A lone tyrosine stood out among the charged and aliphatic side chains of a mostly helical site on the target, a DNA-binding GntR family transcriptional regulator from Actinomycetes. Variants of a 68-residue minibinder were ranked against this site.

Target sequence: MRVRTRSPEEILEIYEARIALEATAAAGAAQRRSDFDLVRLARVHKSMIATASSDPAAMAEANRAVHEAIWAASHNGTIVDLLTRLNNHLTRYPQTTLSAPGRWDEAIAEHAEIIDAIGGRDADRAYGLAREHMTKARELRLRIYADTPDA

Starting binder sequence: SILLGGITEQSLRDFLAEIFNHPQFDEESYRQARLALRFLIEFDGFPEEAIDLADEAWAERERRRAAQ

In silico complex, binder last:
Amino acid sequence: MRVRTRSPEEILEIYEARIALEATAAAGAAQRRSDFDLVRLARVHKSMIATASSDPAAMAEANRAVHEAIWAASHNGTIVDLLTRLNNHLTRYPQTTLSAPGRWDEAIAEHAEIIDAIGGRDADRAYGLAREHMTKARELRLRIYADTPDA
Amino acid sequence: SILLGGITEQSLRDFLAEIFNHPQFDEESYRQARLALRFLIEFDGFPEEAIDLADEAWAERERRRAAQ
């Protein structure tokens, strides 16, 4: 079977769908995270900070590792499976919203706030921060398509 | 009972009940969750019944709120 890419509209649908699911995962992480989850979150966040902002593929991988660690900290196998399936449709897409001017540093700071809310078991704050984070990601993806005609 | 892979009908019902009762989960959040299921039906082989489960769970939530 030939490799098939998702259309811009399909990619935007994935980003839209992730908003509610990732917010739910972050709230669940705040409620159910272990101390081991916090160690893992700190490790992947530090690795993201250390990743060169000149390497879009490495940036995307480091960002995914933070998101996956948040999902895992929710200890909800169904939400992890749903988000993994959605995100697998993005693994072949070469452009990242993280390369937009200022976005890398902003995303690092947003991840720090989400992780802080999870550490403090503040489910409502974790929900809102993750929802806002993913809403920004969708907005930037939309702008990329508006500025880059289909090939 | 098994919808796709390791996800069972009951595990999906339990997940939907959890997310629909979150204090900040609103109608926009429901639309987004429903879009996720719609996408997975179209591209990952989820059965159409996944949407029925989501709509059922949402209707139950709305009935509870109307009864208060």

All structures and effects came from computational prediction, and none was confirmed by experiment. Each variant was made from, and compared with, the template, meaning the best design up to that point.

## Variant 1: H22E/L35E

Binder loop residue H22 rested against target A27 and Y127, and L35 in helix 2 against target E13, E16 and A17. Replacing both with glutamate was predicted to diminish binding. Binder E22 only grazed target Q31, while E35 sat near target E13, suggesting lost packing compounded by charge repulsion.

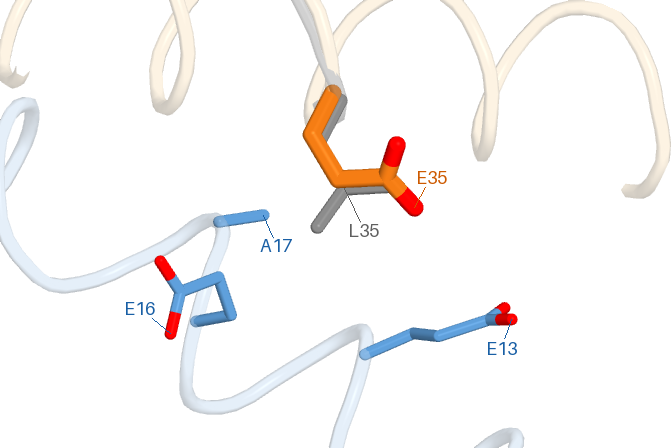
L35E is shown with target E13, E16 and A17, with the old side chain gray, the new one orange and target residues blue. Dashes in these pictures mark polar contacts in a single prediction; a bond that most other predictions lack is treated as absent in the text.

## Variant 2: F25V/F46D

In the binder's loops, F25 skimmed target T24 and Y127, while F46 lay against target L82 and R85. Together the mutations were predicted to diminish binding sharply. V25 remained peripheral and D46 made no stable contact. Losing the F46 ring was a plausible cause, though it was not isolated.

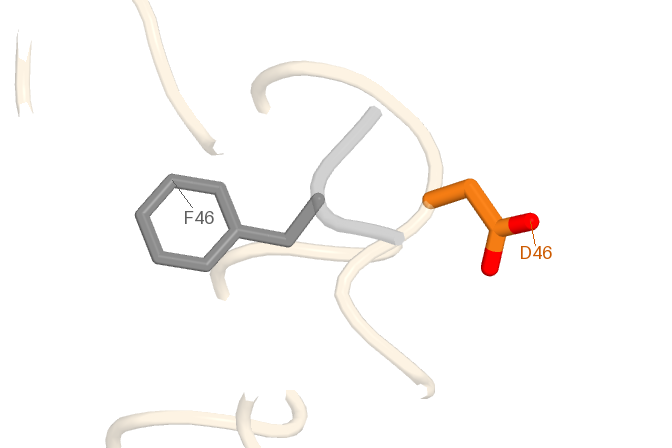
F46D is shown with the old binder laid onto the new pose and no target residue close enough to draw.

## Variant 3: F43S

F43, in binder helix 2, leaned on target R6 and E10. Serine left predicted binding essentially unchanged, and the template was retained. S43 formed a hydrogen bond to target H89, which may have offset the lost packing.

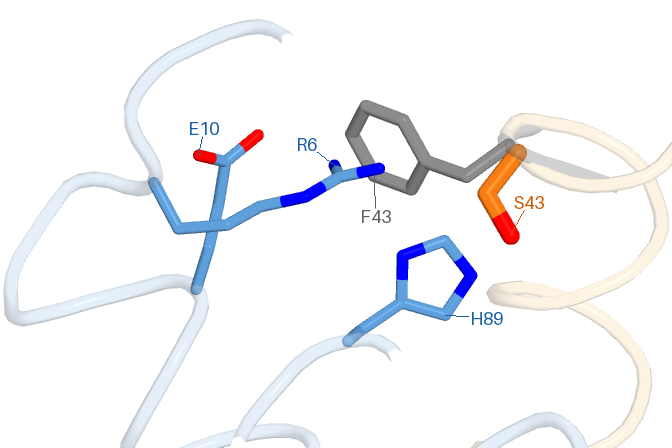
F43S is shown with target R6, E10 and H89.

## Variant 4: E18Y/S29F

E18 in binder helix 1 formed a salt bridge with target R32 and a hydrogen bond to N76; S29 in helix 2 hydrogen-bonded to target Y127. The aromatic replacements were predicted to diminish binding greatly. Y18 hydrogen-bonded to target Q31 and F29 met target A20 and Y127, apparently poor compensation for the original polar links.

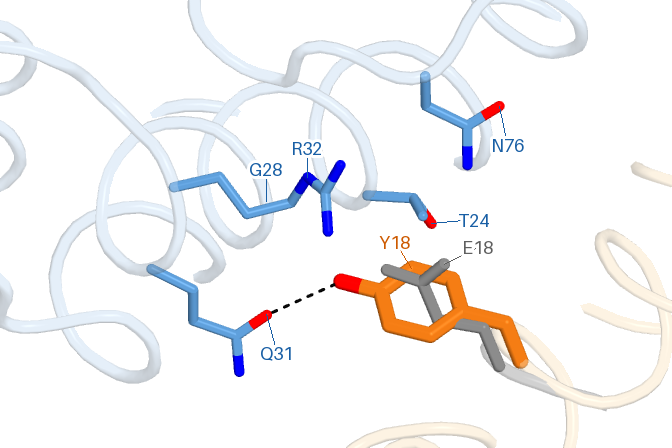
E18Y is shown with target Q31, R32 and N76.

## Variant 5: E28H/D44S

Within binder helix 2, E28 lay near the like-charged target E16, and D44 hydrogen-bonded to target H89. This pair was predicted to diminish binding severely. S44 kept that bond, but H28 had no steady partner. Binder D26, S29 and R31 lost polar links to target R131, Y127 and E16, respectively, so the cost may have been indirect.

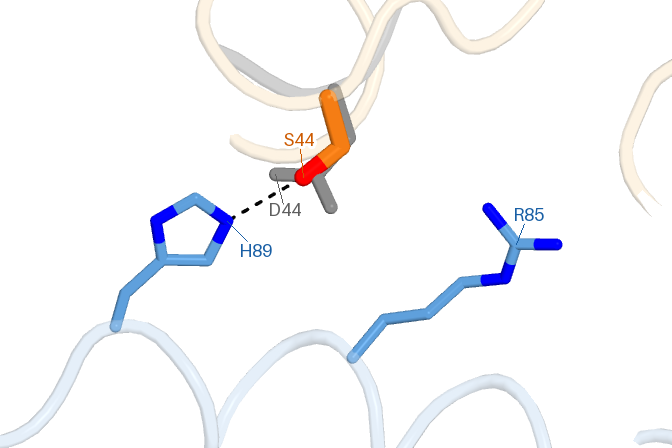
D44S is shown with target R85 and H89.

## Variant 6: Q24A/L35A

Binder loop residue Q24 hydrogen-bonded to the target D124 backbone and touched Y127, while L35 covered target E13, E16 and A17. Shortening both to alanine was predicted to diminish binding substantially. A24 kept only the Y127 contact, and A35 scarcely reached A17. Methyl groups were probably too small for one or both roles.

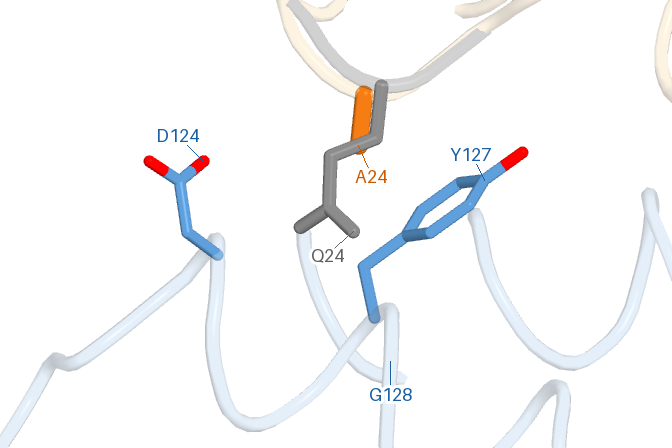
Q24A is shown with target D124, Y127 and G128.

## Variant 7: G5E/L35E

Binder loop residue G5 brushed target R85, and L35 contacted target E13, E16 and A17. Glutamates at these positions were predicted to diminish binding. E5 hardly engaged R85, and E35 again approached target E13. Placing acid beside acid likely outweighed a new salt bridge from binder R38 to E13.

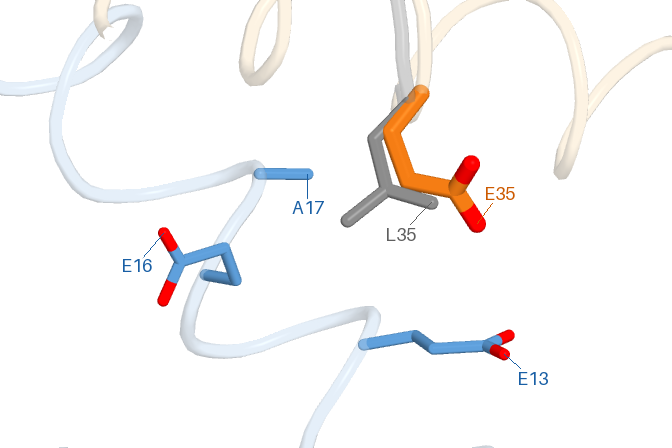
L35E is shown with target E13, E16 and A17.

## Variant 8: Q24Y/F46D

Binder Q24 engaged target D124 and Y127, and binder F46 covered target L82 and R85. The two loop mutations were predicted to diminish binding drastically. The binder could not be placed reliably, so contacts offered no explanation.

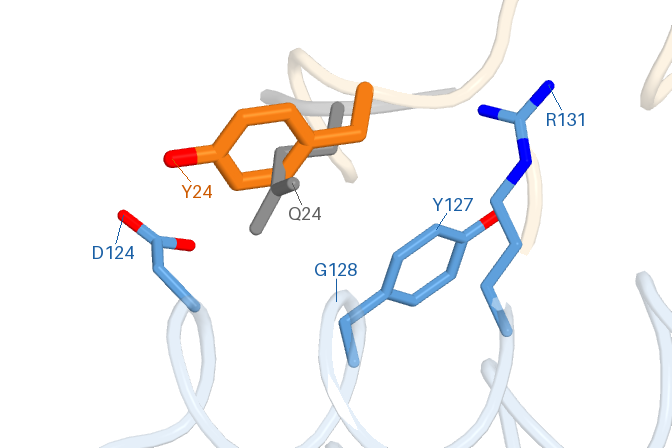
Q24Y is shown with target D124, Y127, G128 and R131.

## Variant 9: D44S/F46W

Binder D44 hydrogen-bonded to target H89, and nearby F46 rested on target L82 and R85. Changing both was predicted to diminish binding. S44 merely skimmed target D81 and R85, while W46 settled against target T78. The larger ring may have shifted the binder, although the serine could also have contributed.

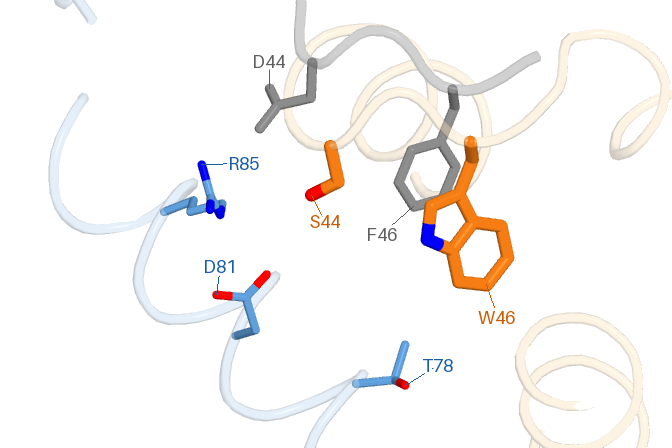
D44S/F46W is shown with target T78, D81 and R85, with the old binder laid onto the new pose.

## Variant 10: L40I

L40 in binder helix 2 touched target L86. Its isomer isoleucine was predicted to diminish binding. I40 reached target L82, R85 and L86, but binder F46 lost target R85 and binder F39 lost target E10. Branching nearer the backbone may have disturbed the neighboring packing.

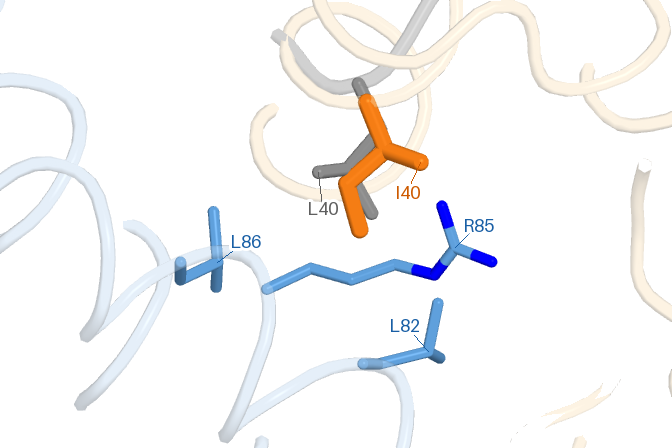
L40I is shown with target L82, R85 and L86.

## Variant 11: F15A

F15 in binder helix 1 sat against target L21, T78, I79 and L82. Alanine was predicted to boost binding, and this variant became the template. A15 retained only T78, while binder I19 gained target L21 and binder D44 packed against target H89. Removing the ring possibly relieved crowding and let the helices seat better.

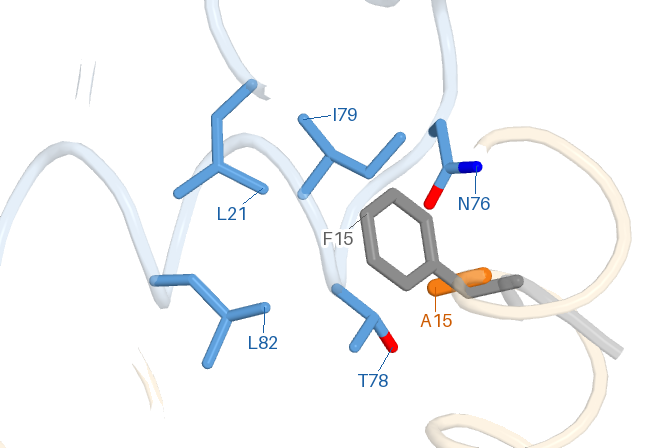
F15A is shown with target L21, N76, T78, I79 and L82.

## Variant 12: G5L/F43N

Binder G5 lightly touched target R85, and F43 lay against target R6 and E10. Relative to the F15A template, the pair was predicted to diminish binding. L5 gained packing and a backbone hydrogen bond with R85, and N43 hydrogen-bonded to R6. However, binder R31, Q32 and L35 each lost some packing, suggesting a looser helix 2.

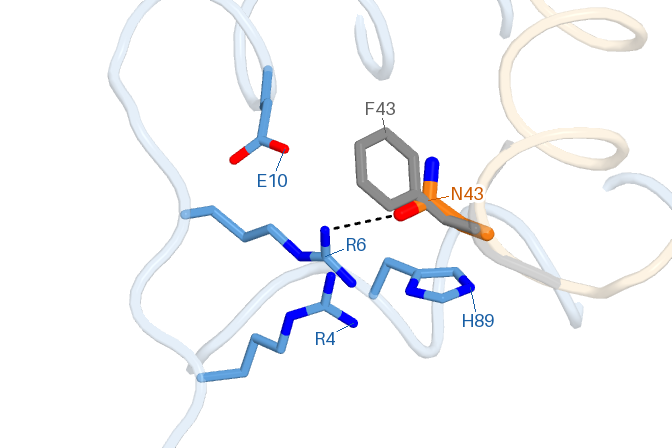
F43N is shown with target R4, R6, E10 and H89.

## Variant 13: P23I/F43V

Binder loop residue P23 grazed target D124, while F43 contacted target R6 and E10. These mutations were predicted to diminish binding steeply. I23 found no stable partner, V43 met target H89, and binder Q24 lost its bond to the D124 backbone. Since serine had been tolerated at position 43, albeit in an earlier template, losing proline's loop rigidity may have mattered.

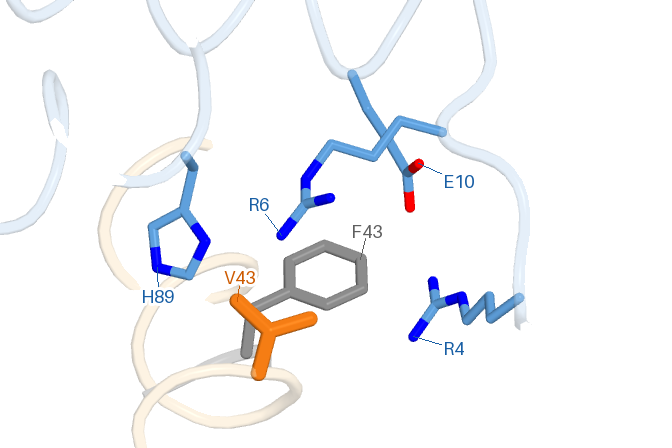
F43V is shown with target R4, R6, E10 and H89.

## Variant 14: A33V/F39L

In binder helix 2, A33 just reached target A20, and F39 spanned target E10, I14, L86 and H89. The combination was predicted to boost binding and was carried forward. V33 stayed marginal, L39 nestled against target E13, I14 and L86, and binder A36 and F43 gained target A17 and I14, respectively. The smaller leucine may have allowed a closer fit, but neither mutation was tested alone.

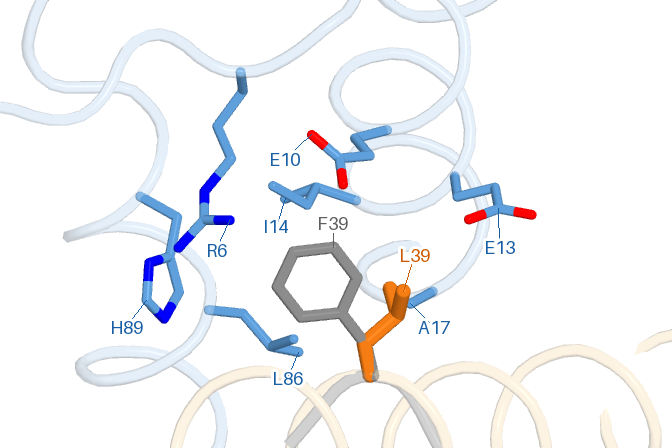
F39L is shown with target E10, E13, I14, L86 and H89.

## Variant 15: L4S/F25A

Binder loop residues L4 and F25 leaned on target R85 and brushed target Y127, respectively. Smaller side chains at both were predicted to boost binding, and the mutations joined the template. S4 hydrogen-bonded to R85 through both backbone and side chain, A25 remained peripheral, and binder R31 regained a salt bridge to target E16. A polar partner plausibly suited the arginine, although F25A may have shared the credit.

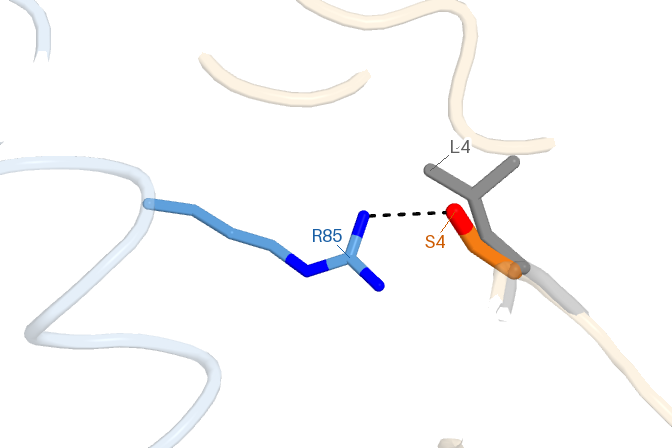
L4S is shown with target R85.

## Variant 16: Q32Y/E42W

In binder helix 2, Q32 lay against target E16, I19 and A20, hydrogen-bonding to E16 and the A20 backbone; E42 sat near target E10. Predicted binding was about the same, so the template stood. Y32 kept packing with target E16 and I19 without the hydrogen bonds, and W42 only grazed E10. Relief of charge repulsion may have balanced the lost bonds.

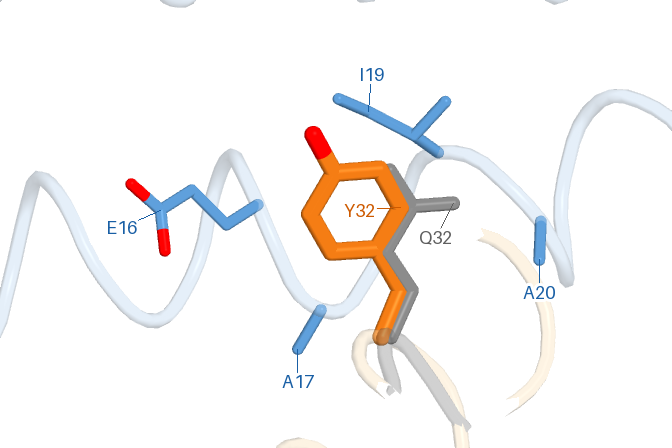
Q32Y is shown with target E16, A17, I19 and A20.

## Final design and target preferences

The best design was variant 15, carrying L4S/F15A/F25A/A33V/F39L. These mutations were predicted to boost binding greatly over the start, and the interface was modelled with confidence.

Final binder sequence: SILSGGITEQSLRDALAEIFNHPQADEESYRQVRLALRLLIEFDGFPEEAIDLADEAWAERERRRAAQ

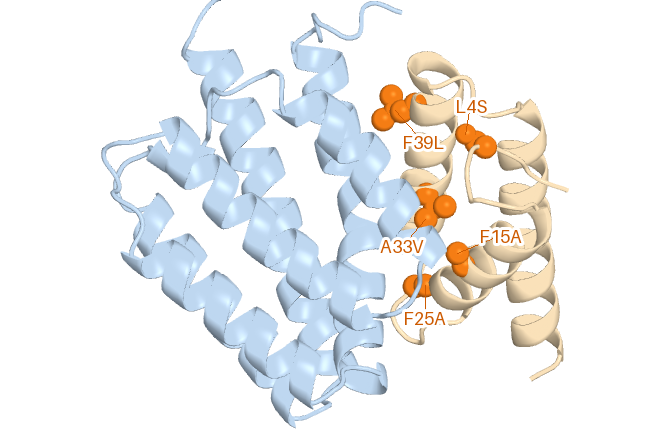
The final complex is shown with the target pale blue, the binder pale orange and side chains that differ from the start as orange spheres.

The predictions favored nonpolar binder side chains sized to their surroundings: alanine at 15 against target T78, leucine at 35 over target E13, E16 and A17, leucines at 39 and 40 around target L86, and phenylalanine at 46 against target L82 and R85. Around these, the preferred design paired binder S4, E18, Q24 and D44 with target R85, R32, D124 and H89, respectively, and binder R31 and Q32 with target E16, while binder H22 rested on target Y127. Binder position 43 tolerated serine.

The predictions disfavored acid at binder position 35, beside target E13, or at 46, as well as phenylalanine at 15, isoleucine at 40, and changes that broke the polar links of binder E18 or Q24. Most of these preferences were inferred from paired mutations; only binder positions 15, 40 and 43 were changed alone.